# Pairing a minibinder with the strands of a bacterial PPC domain protein

An exposed β-strand poses a double chemical problem: its backbone needs hydrogen-bond partners, while its side chains need neighbours of suitable shape and charge. The target here, a bacterial PPC domain-containing protein, offered a greasy N-terminal strand and a more polar stretch carrying arginines and acids. All structures and outcomes below came from a structural model, so they are predictions that no experiment has verified.

Target sequence: MIAVLPAFLLLAAANGAPAPAPAAPAAAVTAADLDYRKDGTGYLLVLHRGQPVVASLNAIIEKERIPGALISGIGAVEKAEVAYYDLNAKRYRTTVFEPSMEVLSLSGNLGTLDGKPIVHPHVVLGGPDFNAHGGHLREATVSLILEIFIIPTAEPITRELSKDFPELRTMKPLRPGS

Starting binder: MSKKKKYNLQLTGTLNGITIKTSEDVYPSDTDEEIKQRIRDLAKFLNGGKPVSDEIVEKLFEAFIKERDKQ

The 71-residue binder laid its first strand along target L9 to N15 and its second along target R91 to E98, with two helices adding side-chain contacts. Each mutation was made in the best design so far, the baseline.

## The paired strands

With N8P, in the binder's first strand, predicted affinity stayed about where it was. Proline has no amide hydrogen, and the backbone bond to target A13 disappeared, as did those to target N15 and L11. The pose shifted, and new contacts with target L9 and P18 may have compensated. The mutation was not kept.

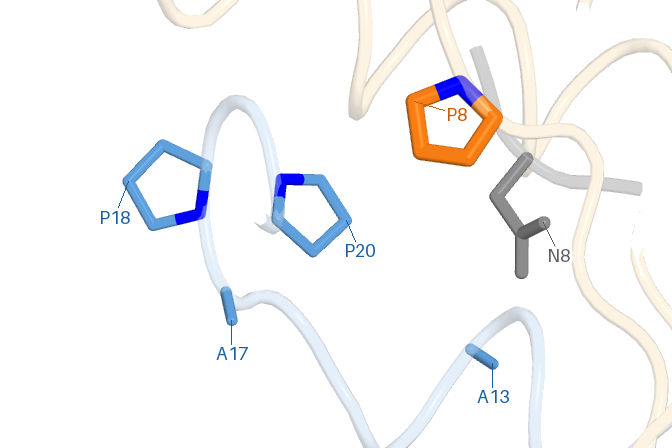
Binder N8P near target A13, A17, P18 and P20, with the old side chain gray, the new one orange and target residues blue. Each close-up shows one of several predicted models, with close polar atoms joined by dashes; the text goes by what most predictions agree on, which may be fewer bonds.

The I20A variant, altered in the second strand, was predicted to bind more tightly than the baseline. Isoleucine had lain against target T95 and F97, whereas alanine reached only F97. Losing a contact does not explain a gain, though the smaller residue may have let the strands settle together more easily. I20A was carried forward.

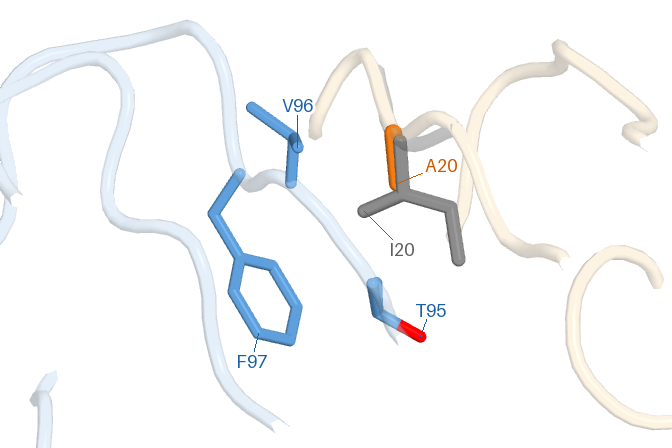
Binder I20A beside target T95, V96 and F97.

## The arginine patch and helix 1

R38F, in helix 1, improved predicted binding. The binder's arginine had touched target A89 but put a positive charge close to target R91. Phenylalanine rested against both, probably replacing repulsion with the favorable contact an aromatic ring can make with arginine. It joined the baseline.

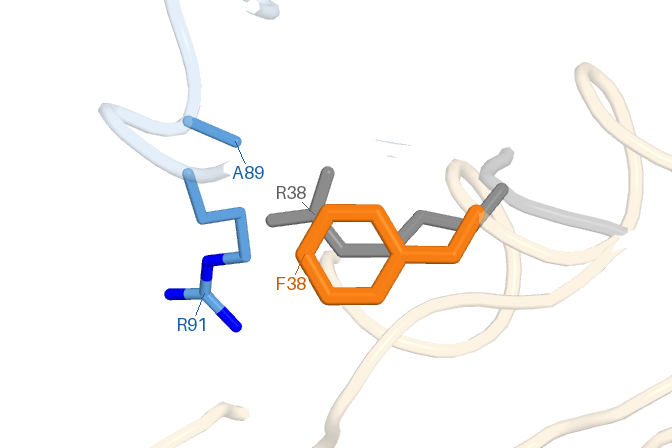
Binder R38F with target A89 and R91.

With E24I, in the second strand, computed affinity rose. Glutamate had formed a salt bridge with target R93, but also sat near the acidic target D86. Isoleucine lay against target R91 and R93. Although binder D41 also lost its bridge to R93, relief from repulsion and a good β-strand former apparently counted for more. The baseline now carried I20A, R38F and E24I.

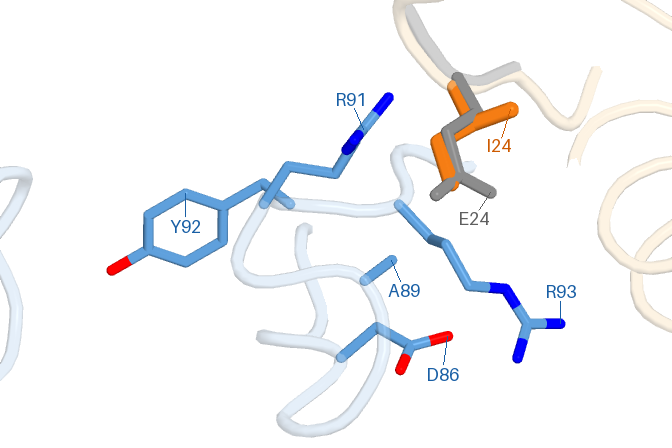
Binder E24I among target D86, R91 and R93.

The F45Y variant, changed in helix 1, bound less tightly than the baseline in the model and was dropped. Phenylalanine had nestled against target T95 and F97; tyrosine only grazed these and target R93. The added hydroxyl probably fitted poorly in that largely nonpolar spot.

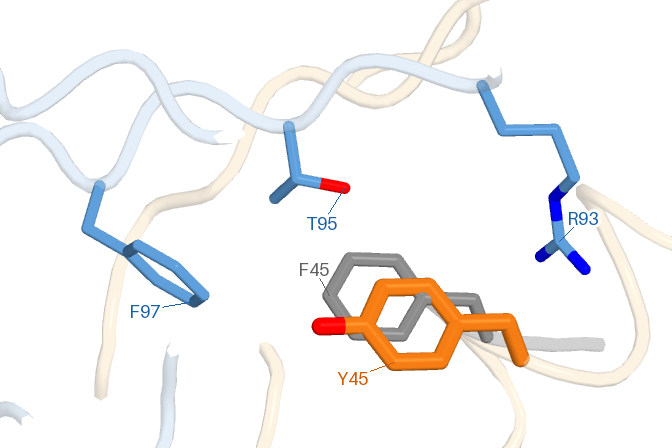
Binder F45Y facing target R93, T95 and F97.

## Along the sheet and beside it

L11F, in the first strand, had no clear effect on predicted binding and was not adopted. Either side chain touched target L10, so the ring found no new partner. Elsewhere, the salt bridge between binder K21 and target E98 lapsed without evident cost.

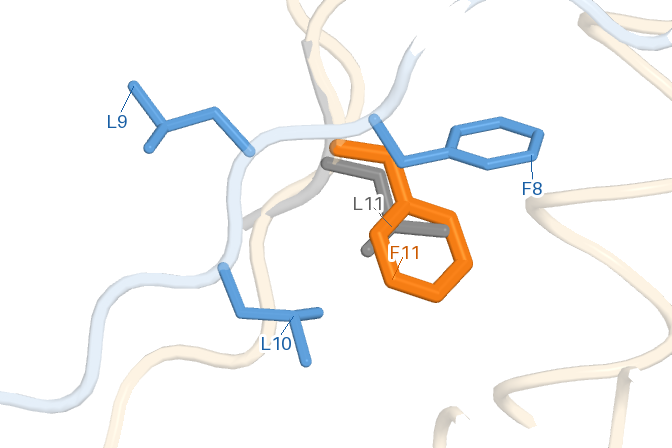
Binder L11F next to target F8, L9 and L10.

With L42Q, in helix 1, predicted affinity fell, and the leucine stayed. Both residues merely brushed target R93, so direct contacts do not explain the loss. Leucine may have supported the binder's own core in a way that polar glutamine could not.

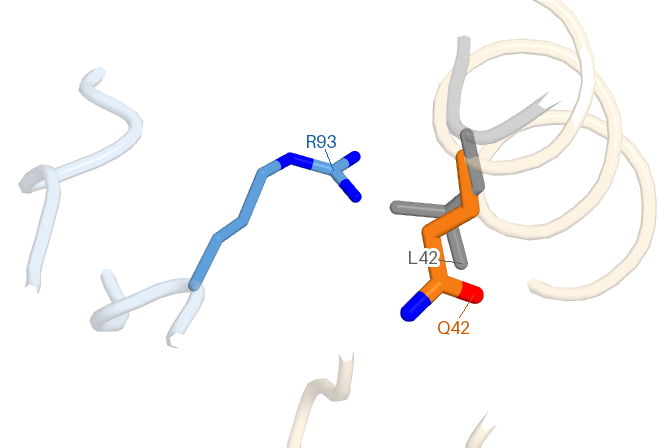
Binder L42Q near target R93.

The N8L variant was modelled as binding about as tightly as the baseline, which stood. Leucine preserved the first strand's backbone bond to target A13. Together with the proline result, this suggested that side-chain identity mattered little here.

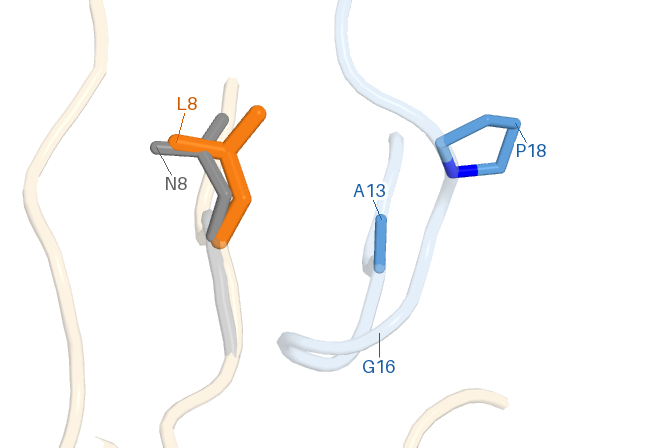
Binder N8L with target A13, G16 and P18.

K21E, in the second strand, weakened predicted binding and was discarded. The backbone bond to target V96 survived, but the salt bridge to target E98 became a meeting of two negative charges. Since L11F had lost that bridge harmlessly, repulsion was the likelier cause.

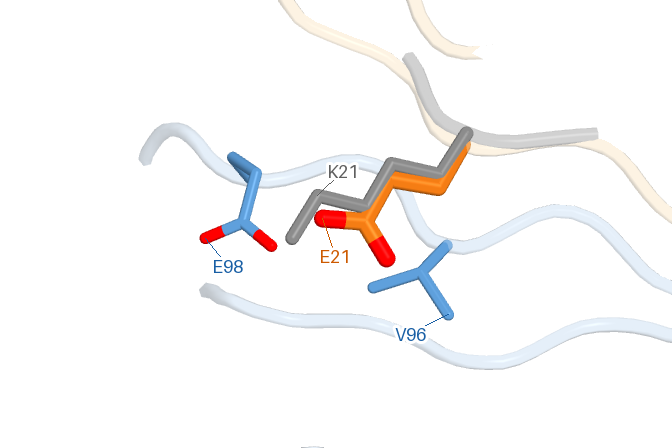
Binder K21E opposite target V96 and E98.

With Q10S, in the first strand, computed affinity was essentially unchanged, and glutamine was retained. It had leaned on target L11 and paired with its backbone, whereas serine only skimmed target L9 and L10. The backbone bond to target N15 and the bridge to target E98 also went; the contacts leave unexplained why this cost so little.

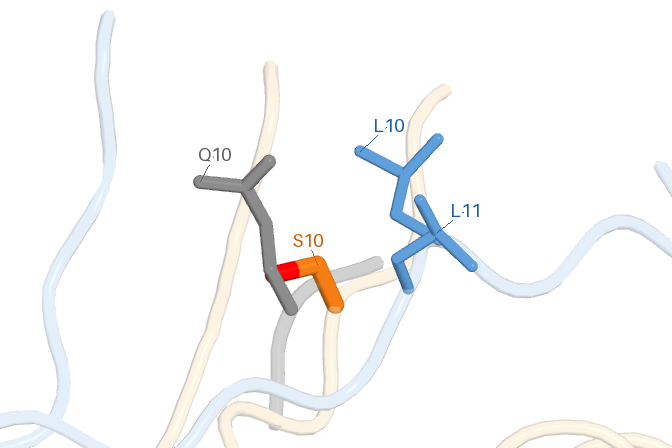
Binder Q10S alongside target L10 and L11.

## Around the target's N-terminal segment

The I56V variant, trimmed in helix 2, was predicted to bind as tightly as the baseline and was passed over. Valine still reached target F8, so the missing methyl group seemed dispensable.

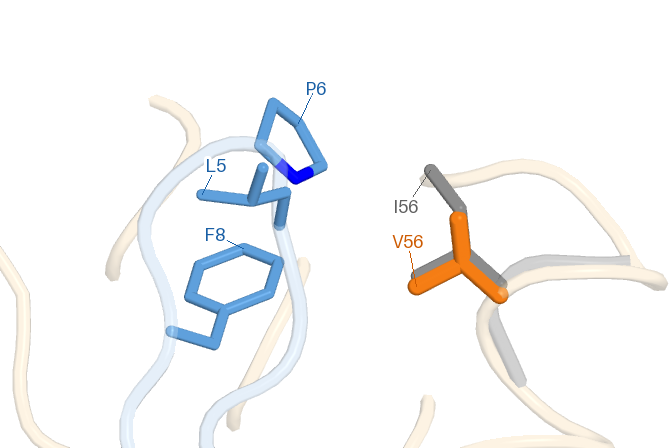
Binder I56V near target L5, P6 and F8.

E67D, further along helix 2, made no real difference to predicted binding and was not kept. The shorter acid still touched target A12, a contact that involved no charge pairing and apparently needed no extra reach.

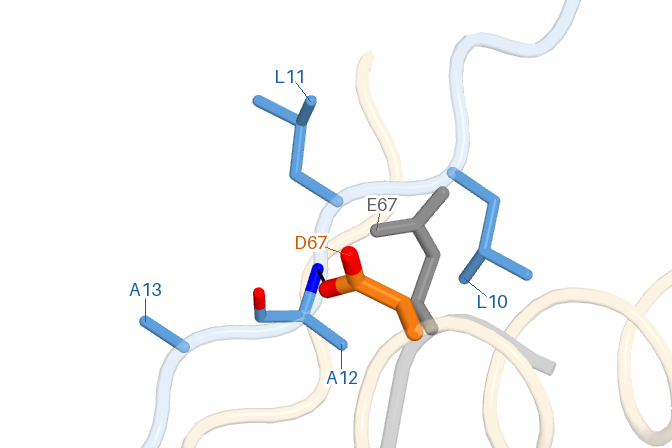
Binder E67D beside target L10 to A13.

With I56F, modelled affinity again held steady, leaving the baseline in place. The ring kept the contact with target F8 and added one with target L5. This helix 2 position evidently accepted smaller and larger hydrophobic residues without rewarding either.

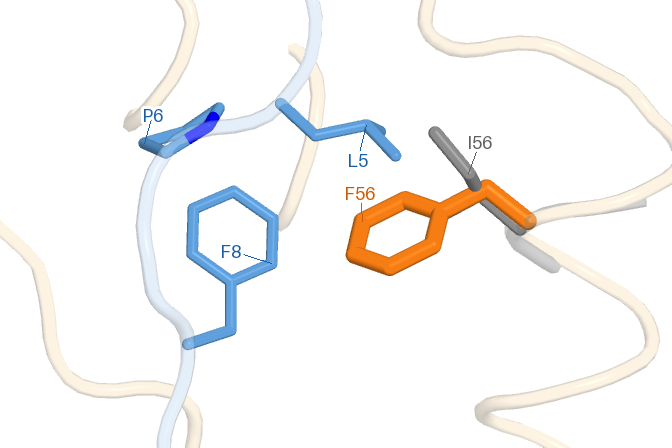
Binder I56F with target L5, P6 and F8.

The L46Q variant, altered in helix 1, was predicted to bind far less tightly than the baseline and was rejected. Glutamine still touched target F8, as leucine had, so the difference probably lay in chemistry. An amide in the greasy cluster around that ring would give up water with little in return, and might also unsettle the binder's core.

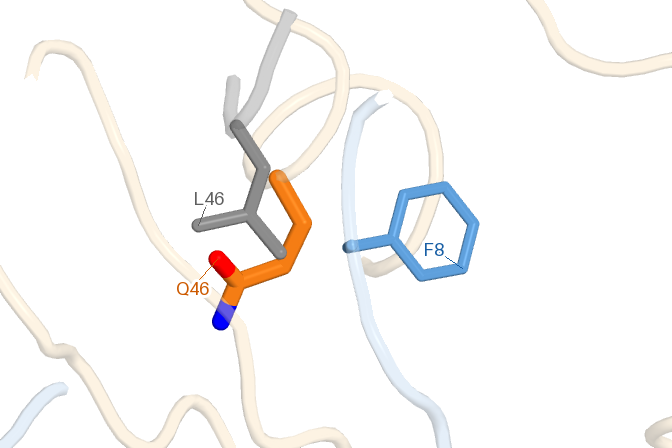
Binder L46Q against target F8.

## The binder's tail and strand side chains

Q71R, at the binder's C terminus, left predicted binding much the same and was not carried forward. Glutamine had hydrogen-bonded to the backbone of target A12 and A14 and touched target A13 and A14; arginine only glanced off target A17. Contacts from a presumably mobile chain end may have been worth little.

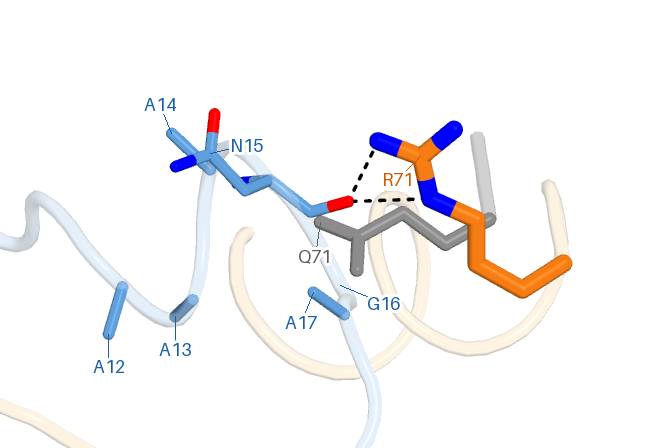
Binder Q71R near target A12 to A17.

With Q10Y, in the first strand, predicted affinity stayed level, and so the baseline remained. Tyrosine kept the side-chain contact with target L11 but lost the backbone bond, and the bridge to target E98 lapsed again. As with serine, the position appeared tolerant.

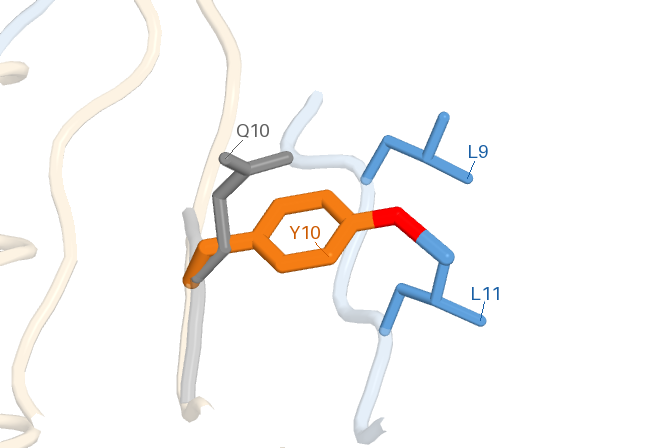
Binder Q10Y beside target L9 and L11.

The T22L variant, changed in the second strand, was predicted to bind far less tightly than the baseline and was not kept. Threonine had fitted against target T95 and hydrogen-bonded to it. With leucine the model could not place the binder reliably, so there were no new contacts to read. Loss of the hydroxyl, added bulk and weaker strand preference could each have contributed.

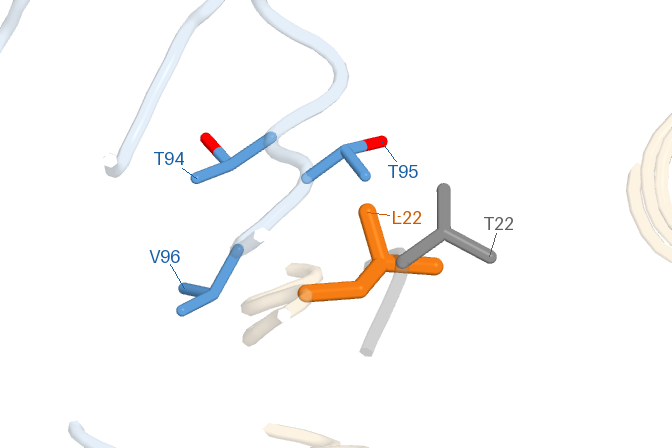
Binder T22L, laid onto the earlier design's pose, with target T94, T95 and V96.

## The whole interface

The best design combined I20A, R38F and E24I. It was predicted to bind far better than the starting binder, with a confidently modelled interface.

Final binder: MSKKKKYNLQLTGTLNGITAKTSIDVYPSDTDEEIKQFIRDLAKFLNGGKPVSDEIVEKLFEAFIKERDKQ

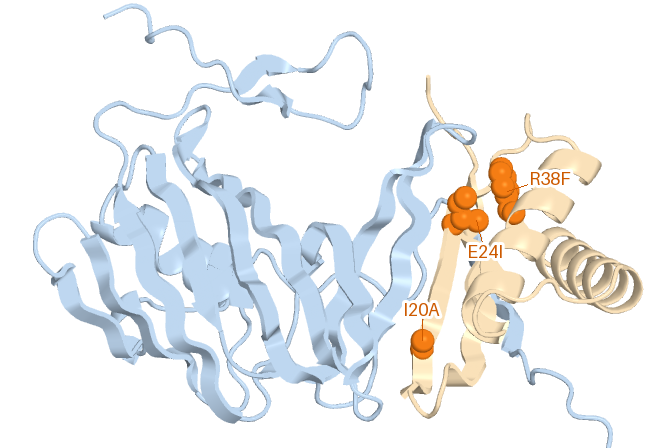
The final complex, with the target pale blue, the binder pale orange and side chains that differ from the start as orange spheres.

The predictions favor a binder that pairs with both target strands, with the second binder strand being the more sensitive to mutation. There they favor small alanine at binder position 20 and threonine at 22, facing target T95. Binder position 21 suits lysine and should avoid an acid opposite target E98. Against target R91 and R93, uncharged hydrophobic residues, I24 and F38 in the binder, are preferred to charges that meet their like at target D86 or R91.

Helix 1 is best kept nonpolar at binder L42, at F45 against target T95 and F97, and above all at L46 against target F8. Polar replacements at these positions, and leucine at 22, are the other changes to avoid. Binder positions 8, 10, 11, 56, 67 and 71 accepted the substitutions tried, but offered no predicted gain.